Designing a minibinder for ribosomal protein uL30

How do you grip a surface where long, positively charged side chains sit among aromatic rings and prolines? Charged groups need partners to make up for the water they lose on binding, while the rings need a close nonpolar fit. That is the problem posed by this site on large ribosomal subunit protein uL30 from Nitrososphaerota. Every structure and binding outcome here comes from computation, with nothing measured.

Target sequence: MMMIIMAYLVVRIKGTVNIPTWARTTLDNLNLDRRFRATLVPESDESLGMLRKVKEVVAWTKADAATVKELLEKRGRKAGYKPITKADLPKEYKSIDELAAAIADNKIAMSKVEGIKPWFALSPPKGGFKRKTKQQYSQAGVLGDDEELAEIVKRML

Starting binder, 66 residues: GEYKKIFDAFLDIVDELIDKAEGENYDKYAELYVAAEEVLENGSEDEMEEKLEKFEERLIYLIENQ

This is the structural model for those sequences.
Amino acid sequence: MMMIIMAYLVVRIKGTVNIPTWARTTLDNLNLDRRFRATLVPESDESLGMLRKVKEVVAWTKADAATVKELLEKRGRKAGYKPITKADLPKEYKSIDELAAAIADNKIAMSKVEGIKPWFALSPPKGGFKRKTKQQYSQAGVLGDDEELAEIVKRML
Amino acid sequence: GEYKKIFDAFLDIVDELIDKAEGENYDKYAELYVAAEEVLENGSEDEMEEKLEKFEERLIYLIENQ
Repeated sequence: MMMIIMAYLVVRIKGTVNIPTWARTTLDNLNLDRRFRATLVPESDESLGMLRKVKEVVAWTKADAATVKELLEKRGRKAGYKPITKADLPKEYKSIDELAAAIADNKIAMSKVEGIKPWFALSPPKGGFKRKTKQQYSQAGVLGDDEELAEIVKRML
Repeated sequence: GEYKKIFDAFLDIVDELIDKAEGENYDKYAELYVAAEEVLENGSEDEMEEKLEKFEERLIYLIENQ
């Protein structure tokens, strides 16, 4: 049986106010220094450890290639904060589809893709989060390991 | 720059209002947040200086009419 390894989609849910100083360092390391930012981090013990340290601030889930593709197409940015195009991709990727699949499959980290910002600035979700933003997913909230996060992200594009 | 710090503080204020807002007011604060962040990420210090008063007036209007 093959183990399926997918990147984590991470979204910063909680704003700047009332964030402990120790959490700010972890959020900066995740490229989530402002509310409603998202990124993709490879699945690893280190990544999961970082997410657990800030579980009261972020939501995360395993990302599939379709979600990564939408993020890159709609919110991917390069220097000057301009939308990325096919020409902006590293040479080994012929399309945004190929890059998205590689990121989702942990073949390349989002932070290692040259020429592309390692984070996405999303809008607050249209209509609100619809679940409590101060509670974990296991408590009917948004925070932490949230298997419905991708649907929230679709309302933030 | 000086105006970048001012816009950062402005976004923090709007951020808190988004958390307190309900219904139609949520969407209005969200729109203000997106517009201000666009200027912060794309704008020069001169553009931020030029637009700051309008953003502040909009915020005051929303607060006074919620």

The binder meets the target with two helices. On helix 1, D8 pairs with target R34, while D15 and D19 pair with target R35. On helix 2, Y26, A30, Y33 and V34 lie along target F36 and the stretch from S123 to G128, and E37 and E41 pair with target R37. Each round edits the baseline, meaning the best design so far.

Round 1. The D19N variant is predicted to bind less tightly than the baseline. D19 on helix 1 forms a salt bridge with target R35. Asparagine is nearly the same shape but neutral, and the variant finds no reliable binding position, which suggests that the charge matters here.

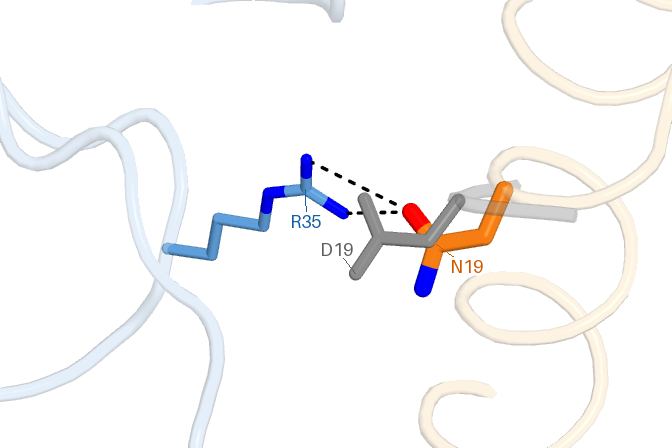
D19N beside target R35, with the old side chain gray, the new one orange and target residues blue. In every panel, a dashed line is a polar contact in that particular model; the description keeps to bonds found in a majority of the models.

Round 2. Incorporating D12L+D15H+V34L is predicted to reduce affinity sharply. In the baseline, D12 hydrogen-bonds to target T16, D15 holds target R35 by a salt bridge and a backbone hydrogen bond, and V34 rests against target S123. The variant's placement is uncertain. Removing two acids beside a basic site is a plausible cause, but the three edits cannot be separated.

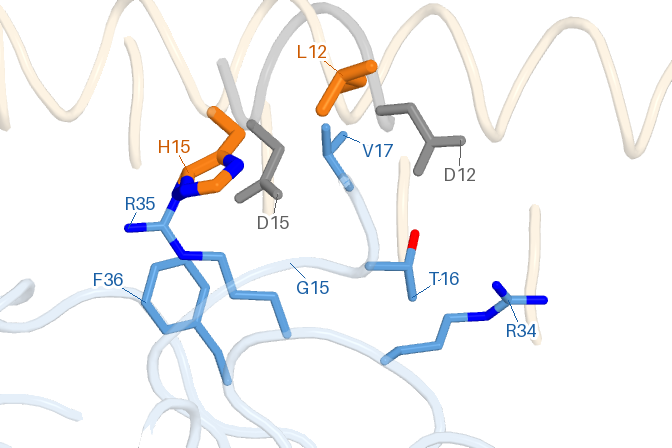
D15H and D12L near target T16, R34 and R35.

Round 3. Modelling places L11I+E16R+D27H above the baseline. I11 only grazes target R34, which L11 leaned on, and R16 keeps the contact E16 had with target V17. On helix 2, D27 hardly reached target G127, whereas H27 lays its ring against target P124.

The neighbours adjust too. D15 takes over from D12 in hydrogen-bonding to target T16, I18 meets target R35, and D19 gains a backbone hydrogen bond to target K134. Meanwhile D15 loses some packing against target R35, and Y26 loses its hydrogen bond to the backbone of target P125. No single edit can claim the gain, and all three carry forward.

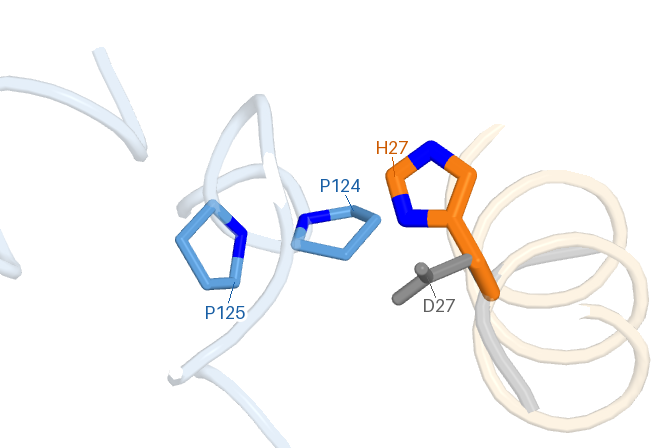
D27H near target P124 and P125, with the old binder laid onto the new pose.

Round 4. I11L+D15H+N42H is expected to weaken affinity greatly. The variant cannot be placed with confidence. I11L just restores the starting residue, and N42H alters a contact with target Y81 at the end of helix 2. As in round 2, I suspect D15H, since a mostly neutral ring is a poor substitute for an acid that engages both target T16 and R35.

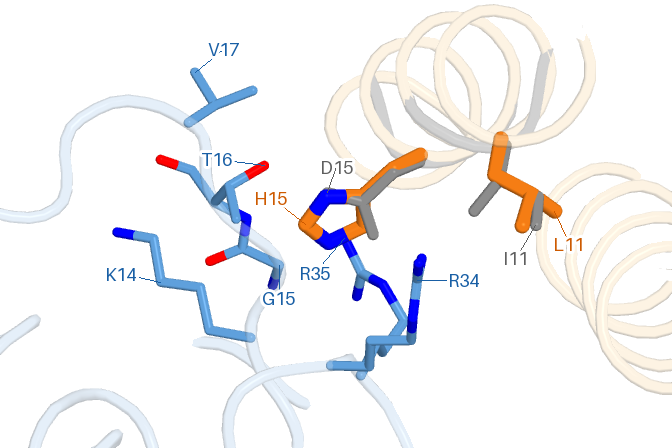
D15H and I11L near target T16, R34 and R35, with the variant laid onto the earlier pose.

Round 5. For E37D, the predicted outcome is a gain of affinity. Binder E37, on helix 2, lies against target R34 but forms a salt bridge only with target R37. Aspartate, one methylene shorter, pairs with both arginines, apparently because it holds the same charge in a better spot. D37 joins the baseline.

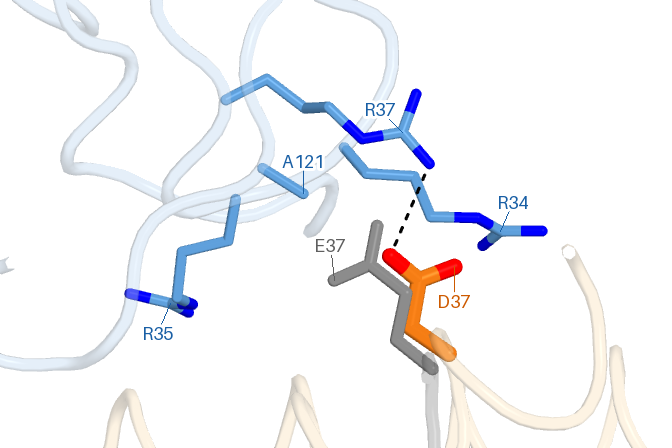
E37D with target R34 and R37.

Round 6. The I18D+N42Y variant is expected to bind far more weakly than the baseline. I18 on helix 1 rests on target R35, and N42 on target Y81, but the variant has no dependable docking position. An acid near arginine sounds attractive, yet an arginine's stem is hydrocarbon, and burying a charge against it may be costly. Either edit could contribute.

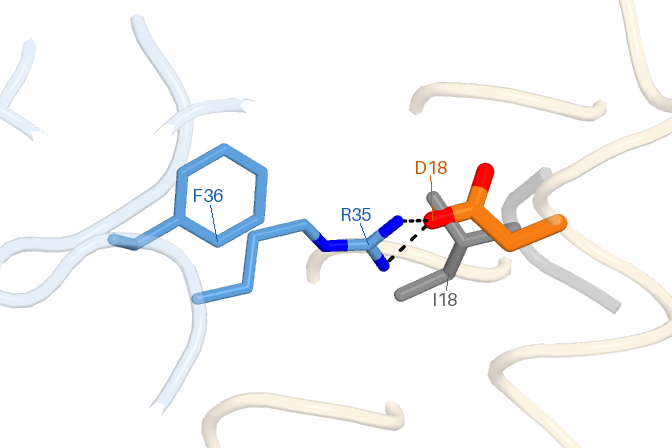
I18D near target R35 and F36.

Round 7. Incorporating I18V+V34I+L40V is predicted to reduce affinity. V18 still meets target R35, and V40 skims target R34 as L40 did. On helix 2, I34 presses on target F36, which V34 only brushed, but H27 loses target P124. Added bulk in one place may cost a contact nearby, though these edits are not tested separately.

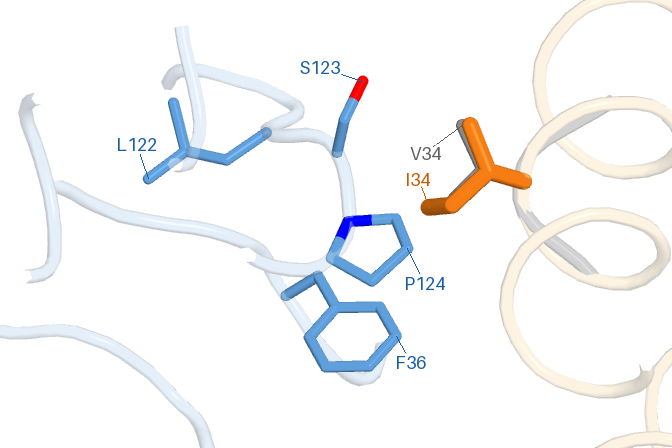
V34I among target F36, L122, S123 and P124.

Round 8. Modelling places Y26I+A30V+E41Q far below the baseline, with no trustworthy arrangement of the complex. All three edits are on helix 2. They remove the ring lying on target F36 and F129, enlarge the alanine tucked against target F36 and P124, and neutralize an acid that pairs with target R37 and touches target W119. Any of these could hurt.

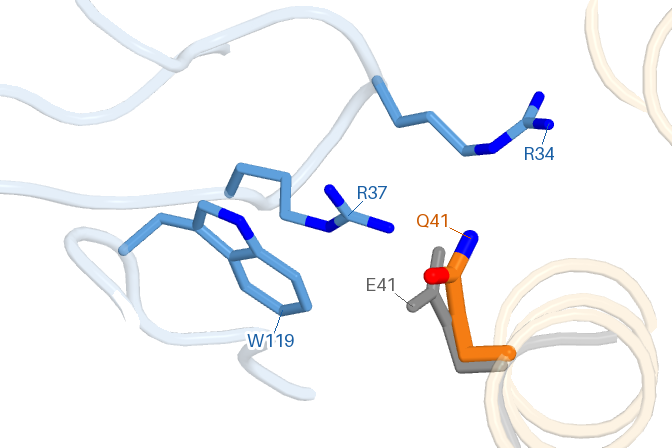
E41Q near target R37 and W119, with the variant laid onto the earlier pose.

Round 9. D37Y+N42Y is expected to weaken affinity. Y37 lies against target R34 and A121 and hydrogen-bonds to target R37, but both salt bridges are gone, which probably matters most. Y42 keeps the contact with target Y81. Elsewhere, V34 gains target P124 as H27 loses it, and E41 leaves target W119. Because this variant still docks with Y42, I18D looks the likelier cause in round 6.

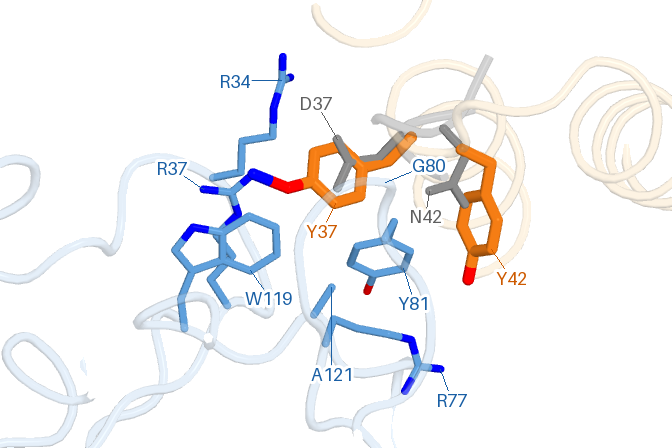
D37Y and N42Y with target R34, R37, Y81 and A121.

Round 10. For I11E+D15R, the predicted outcome is a large loss of affinity. Baseline D15 nestles against target G15, hydrogen-bonds to the backbone of target T16 and pairs with target R35. Arginine would put a positive charge into that spot. The variant's position is unresolved, so an added acid at binder position 11, near target R34, offers no apparent rescue.

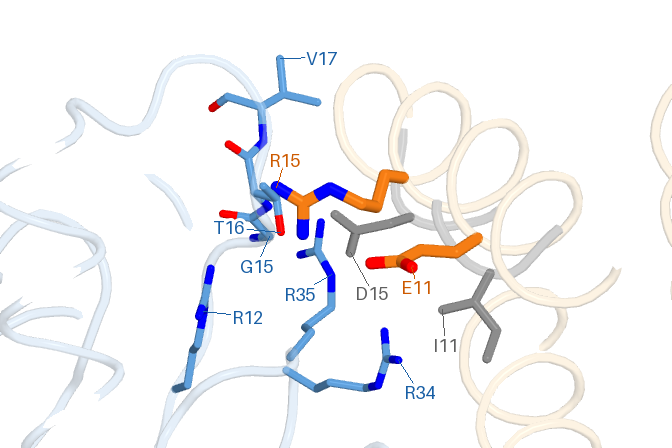
D15R and I11E near target T16, R34 and R35, with the variant laid onto the earlier pose.

Round 11. The I11L+D15N+A30V variant is predicted to bind much less tightly than the baseline. No convincing complex emerges. N15 could still make hydrogen bonds, but not the salt bridge to target R35, and V30 may crowd target F36 and P124. With both changes present alongside the restored leucine, the loss cannot be pinned on the charge alone.

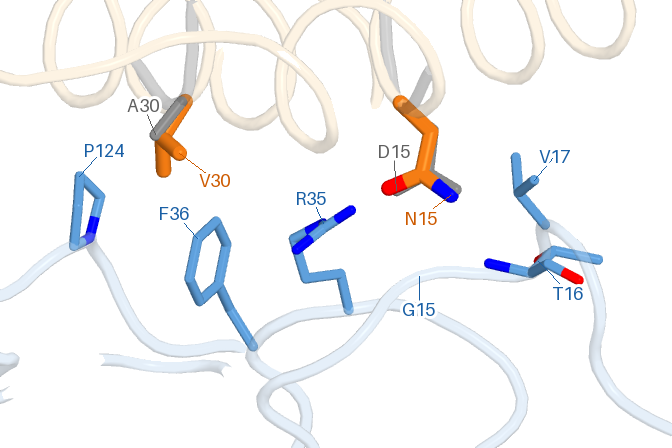
D15N and A30V near target R35, F36 and P124, with the variant laid onto the earlier pose.

Round 12. Incorporating R16W is predicted to leave affinity about the same. Tryptophan rests on target V17, as arginine does and the original glutamate did. This helix 1 contact seems to need only some nonpolar surface, which all three can supply. The baseline keeps R16.

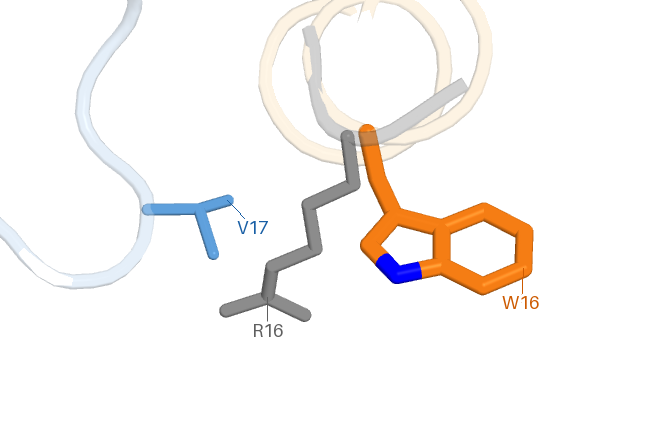
R16W beside target V17.

Round 13. Modelling places D15Y+Y26I far below the baseline. The variant has no well-defined binding mode. One edit puts a bulky neutral ring where aspartate pairs with target R35, and the other takes a ring away from target F36 and F129. Both helices are disturbed at once, so the blame cannot be divided.

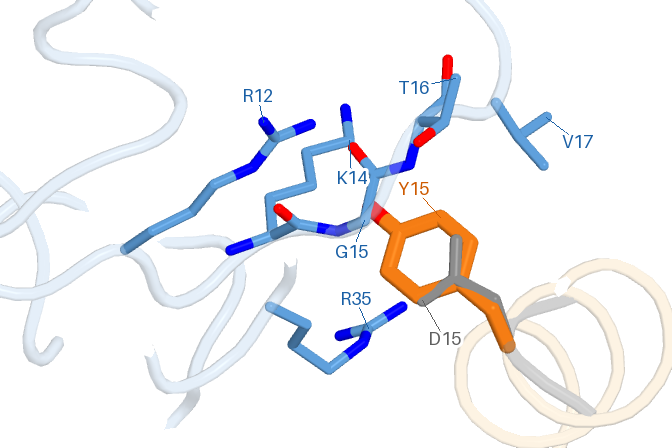
D15Y near target G15, T16 and R35, with the variant laid onto the earlier pose.

Round 14. I18L is expected to leave affinity roughly as is. Leucine lies against target R35 just as isoleucine does, suggesting that nonpolar bulk counts for more here than the exact branching. I18 stays.

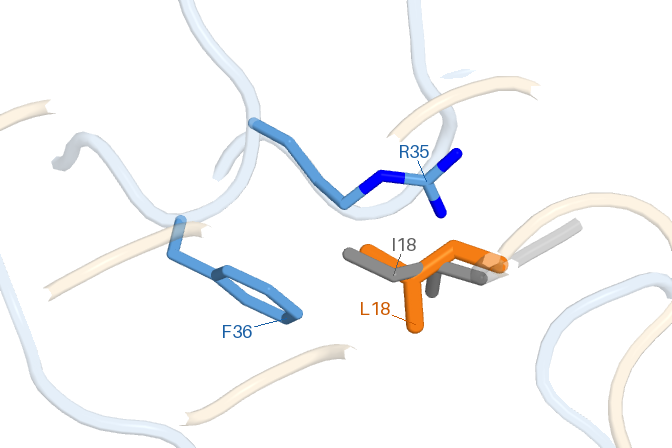
I18L beside target R35 and F36.

Round 15. For Y26G+Y33I, the predicted outcome is a large loss of affinity. Y26 covers target F36 and F129, while Y33 lies on target R35 and F36 and hydrogen-bonds to the R35 backbone. Neither replacement keeps a lasting contact. D12 regains target T16, but D19 loses target K134. Stripping both rings from around target F36 is the likely cost, and glycine may also loosen helix 2.

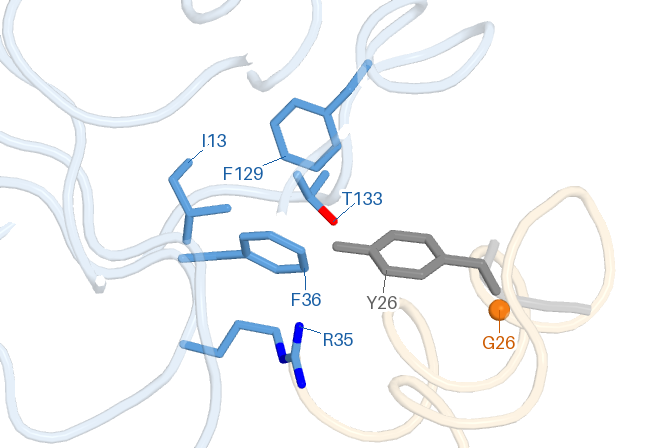
Y26G near target F36 and F129.

Round 16. The I11V+A30N+V34L variant is expected to bind far more weakly than the baseline. Its placement is doubtful. V11 trims a marginal contact with target R34, while N30 and L34 add bulk facing target F36 and P124. Crowding would fit the earlier rounds that enlarge these two residues, although neither is ever changed alone.

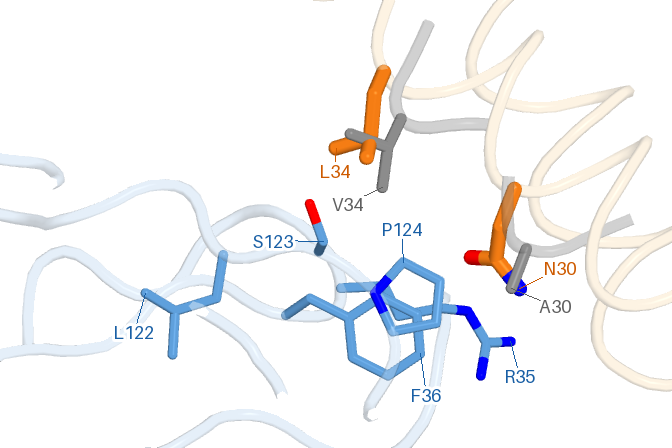
A30N and V34L near target F36, L122 and P124.

Round 17. Incorporating Y26M is predicted to reduce affinity. Methionine still reaches target F129 but gives up target F36. This single edit isolates the tyrosine's contribution, and suggests that a broad ring spans the two phenylalanines better than a slim, flexible chain.

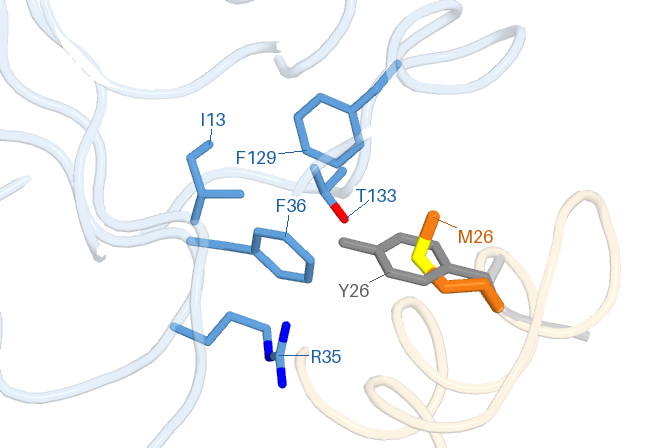
Y26M with target F36 and F129.

Round 18. Modelling places D19E+Y33H below the baseline. E19 keeps the salt bridge to target R35 and the backbone hydrogen bond to target K134, and adds contact with target K14. The smaller H33 loses the hydrogen bond to the target R35 backbone and only skims target R35 and F36. That points toward Y33H as the cause, without proving it.

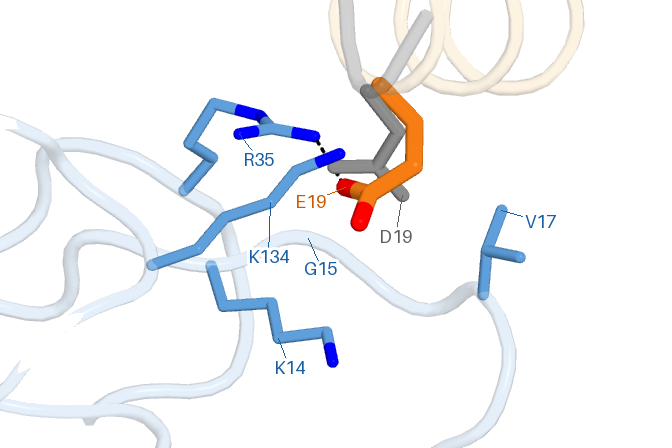
D19E near target K14, R35 and K134.

Round 19. N42M+L52Y is expected to improve affinity greatly. N42 rests on target Y81, whereas M42 just brushes target G80 and Y81. Position 52, on binder helix 3, makes no sustained target contact before or after, and elsewhere E31 gains target P124. These contacts do not explain so large a gain. A change in the binder's own packing is possible, but that is a guess. Both edits are kept.

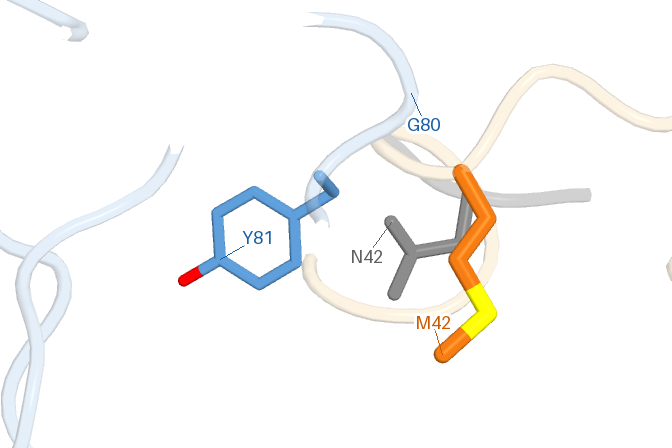
N42M near target G80 and Y81.

The best design overall is the round 19 variant, carrying L11I+E16R+D27H+E37D+N42M+L52Y. Its modelled interface is confident, and it is predicted to bind far better than the starting design.

Final binder: GEYKKIFDAFIDIVDRLIDKAEGENYHKYAELYVAADEVLEMGSEDEMEEKYEKFEERLIYLIENQ

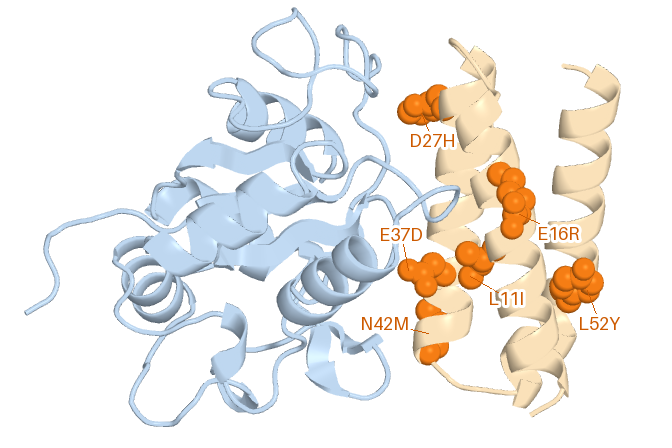
The final complex, with the target pale blue, the binder pale orange and side chains that differ from the start as orange spheres.

So what does this target want? The predictions favor acids placed precisely against its arginines: binder D8 at target R34, D15 and D19 at target R35, E41 at target R37, and the short D37 between target R34 and R37. Single edits support D19 and D37 directly. Every variant lacking D15 fares much worse, though always with other edits present.

They also favor tyrosines at binder positions 26 and 33 around target F36, with small A30 and V34 fitting alongside. Position 18 suits isoleucine or leucine against target R35, while position 16 accepts arginine or tryptophan. H27, M42 and Y52 are worth keeping, with their individual contributions unknown. On these predictions, avoid neutralizing or reversing the arginine-facing acids, putting a charge at position 18, shrinking the two interface tyrosines, or adding bulk at positions 30 and 34.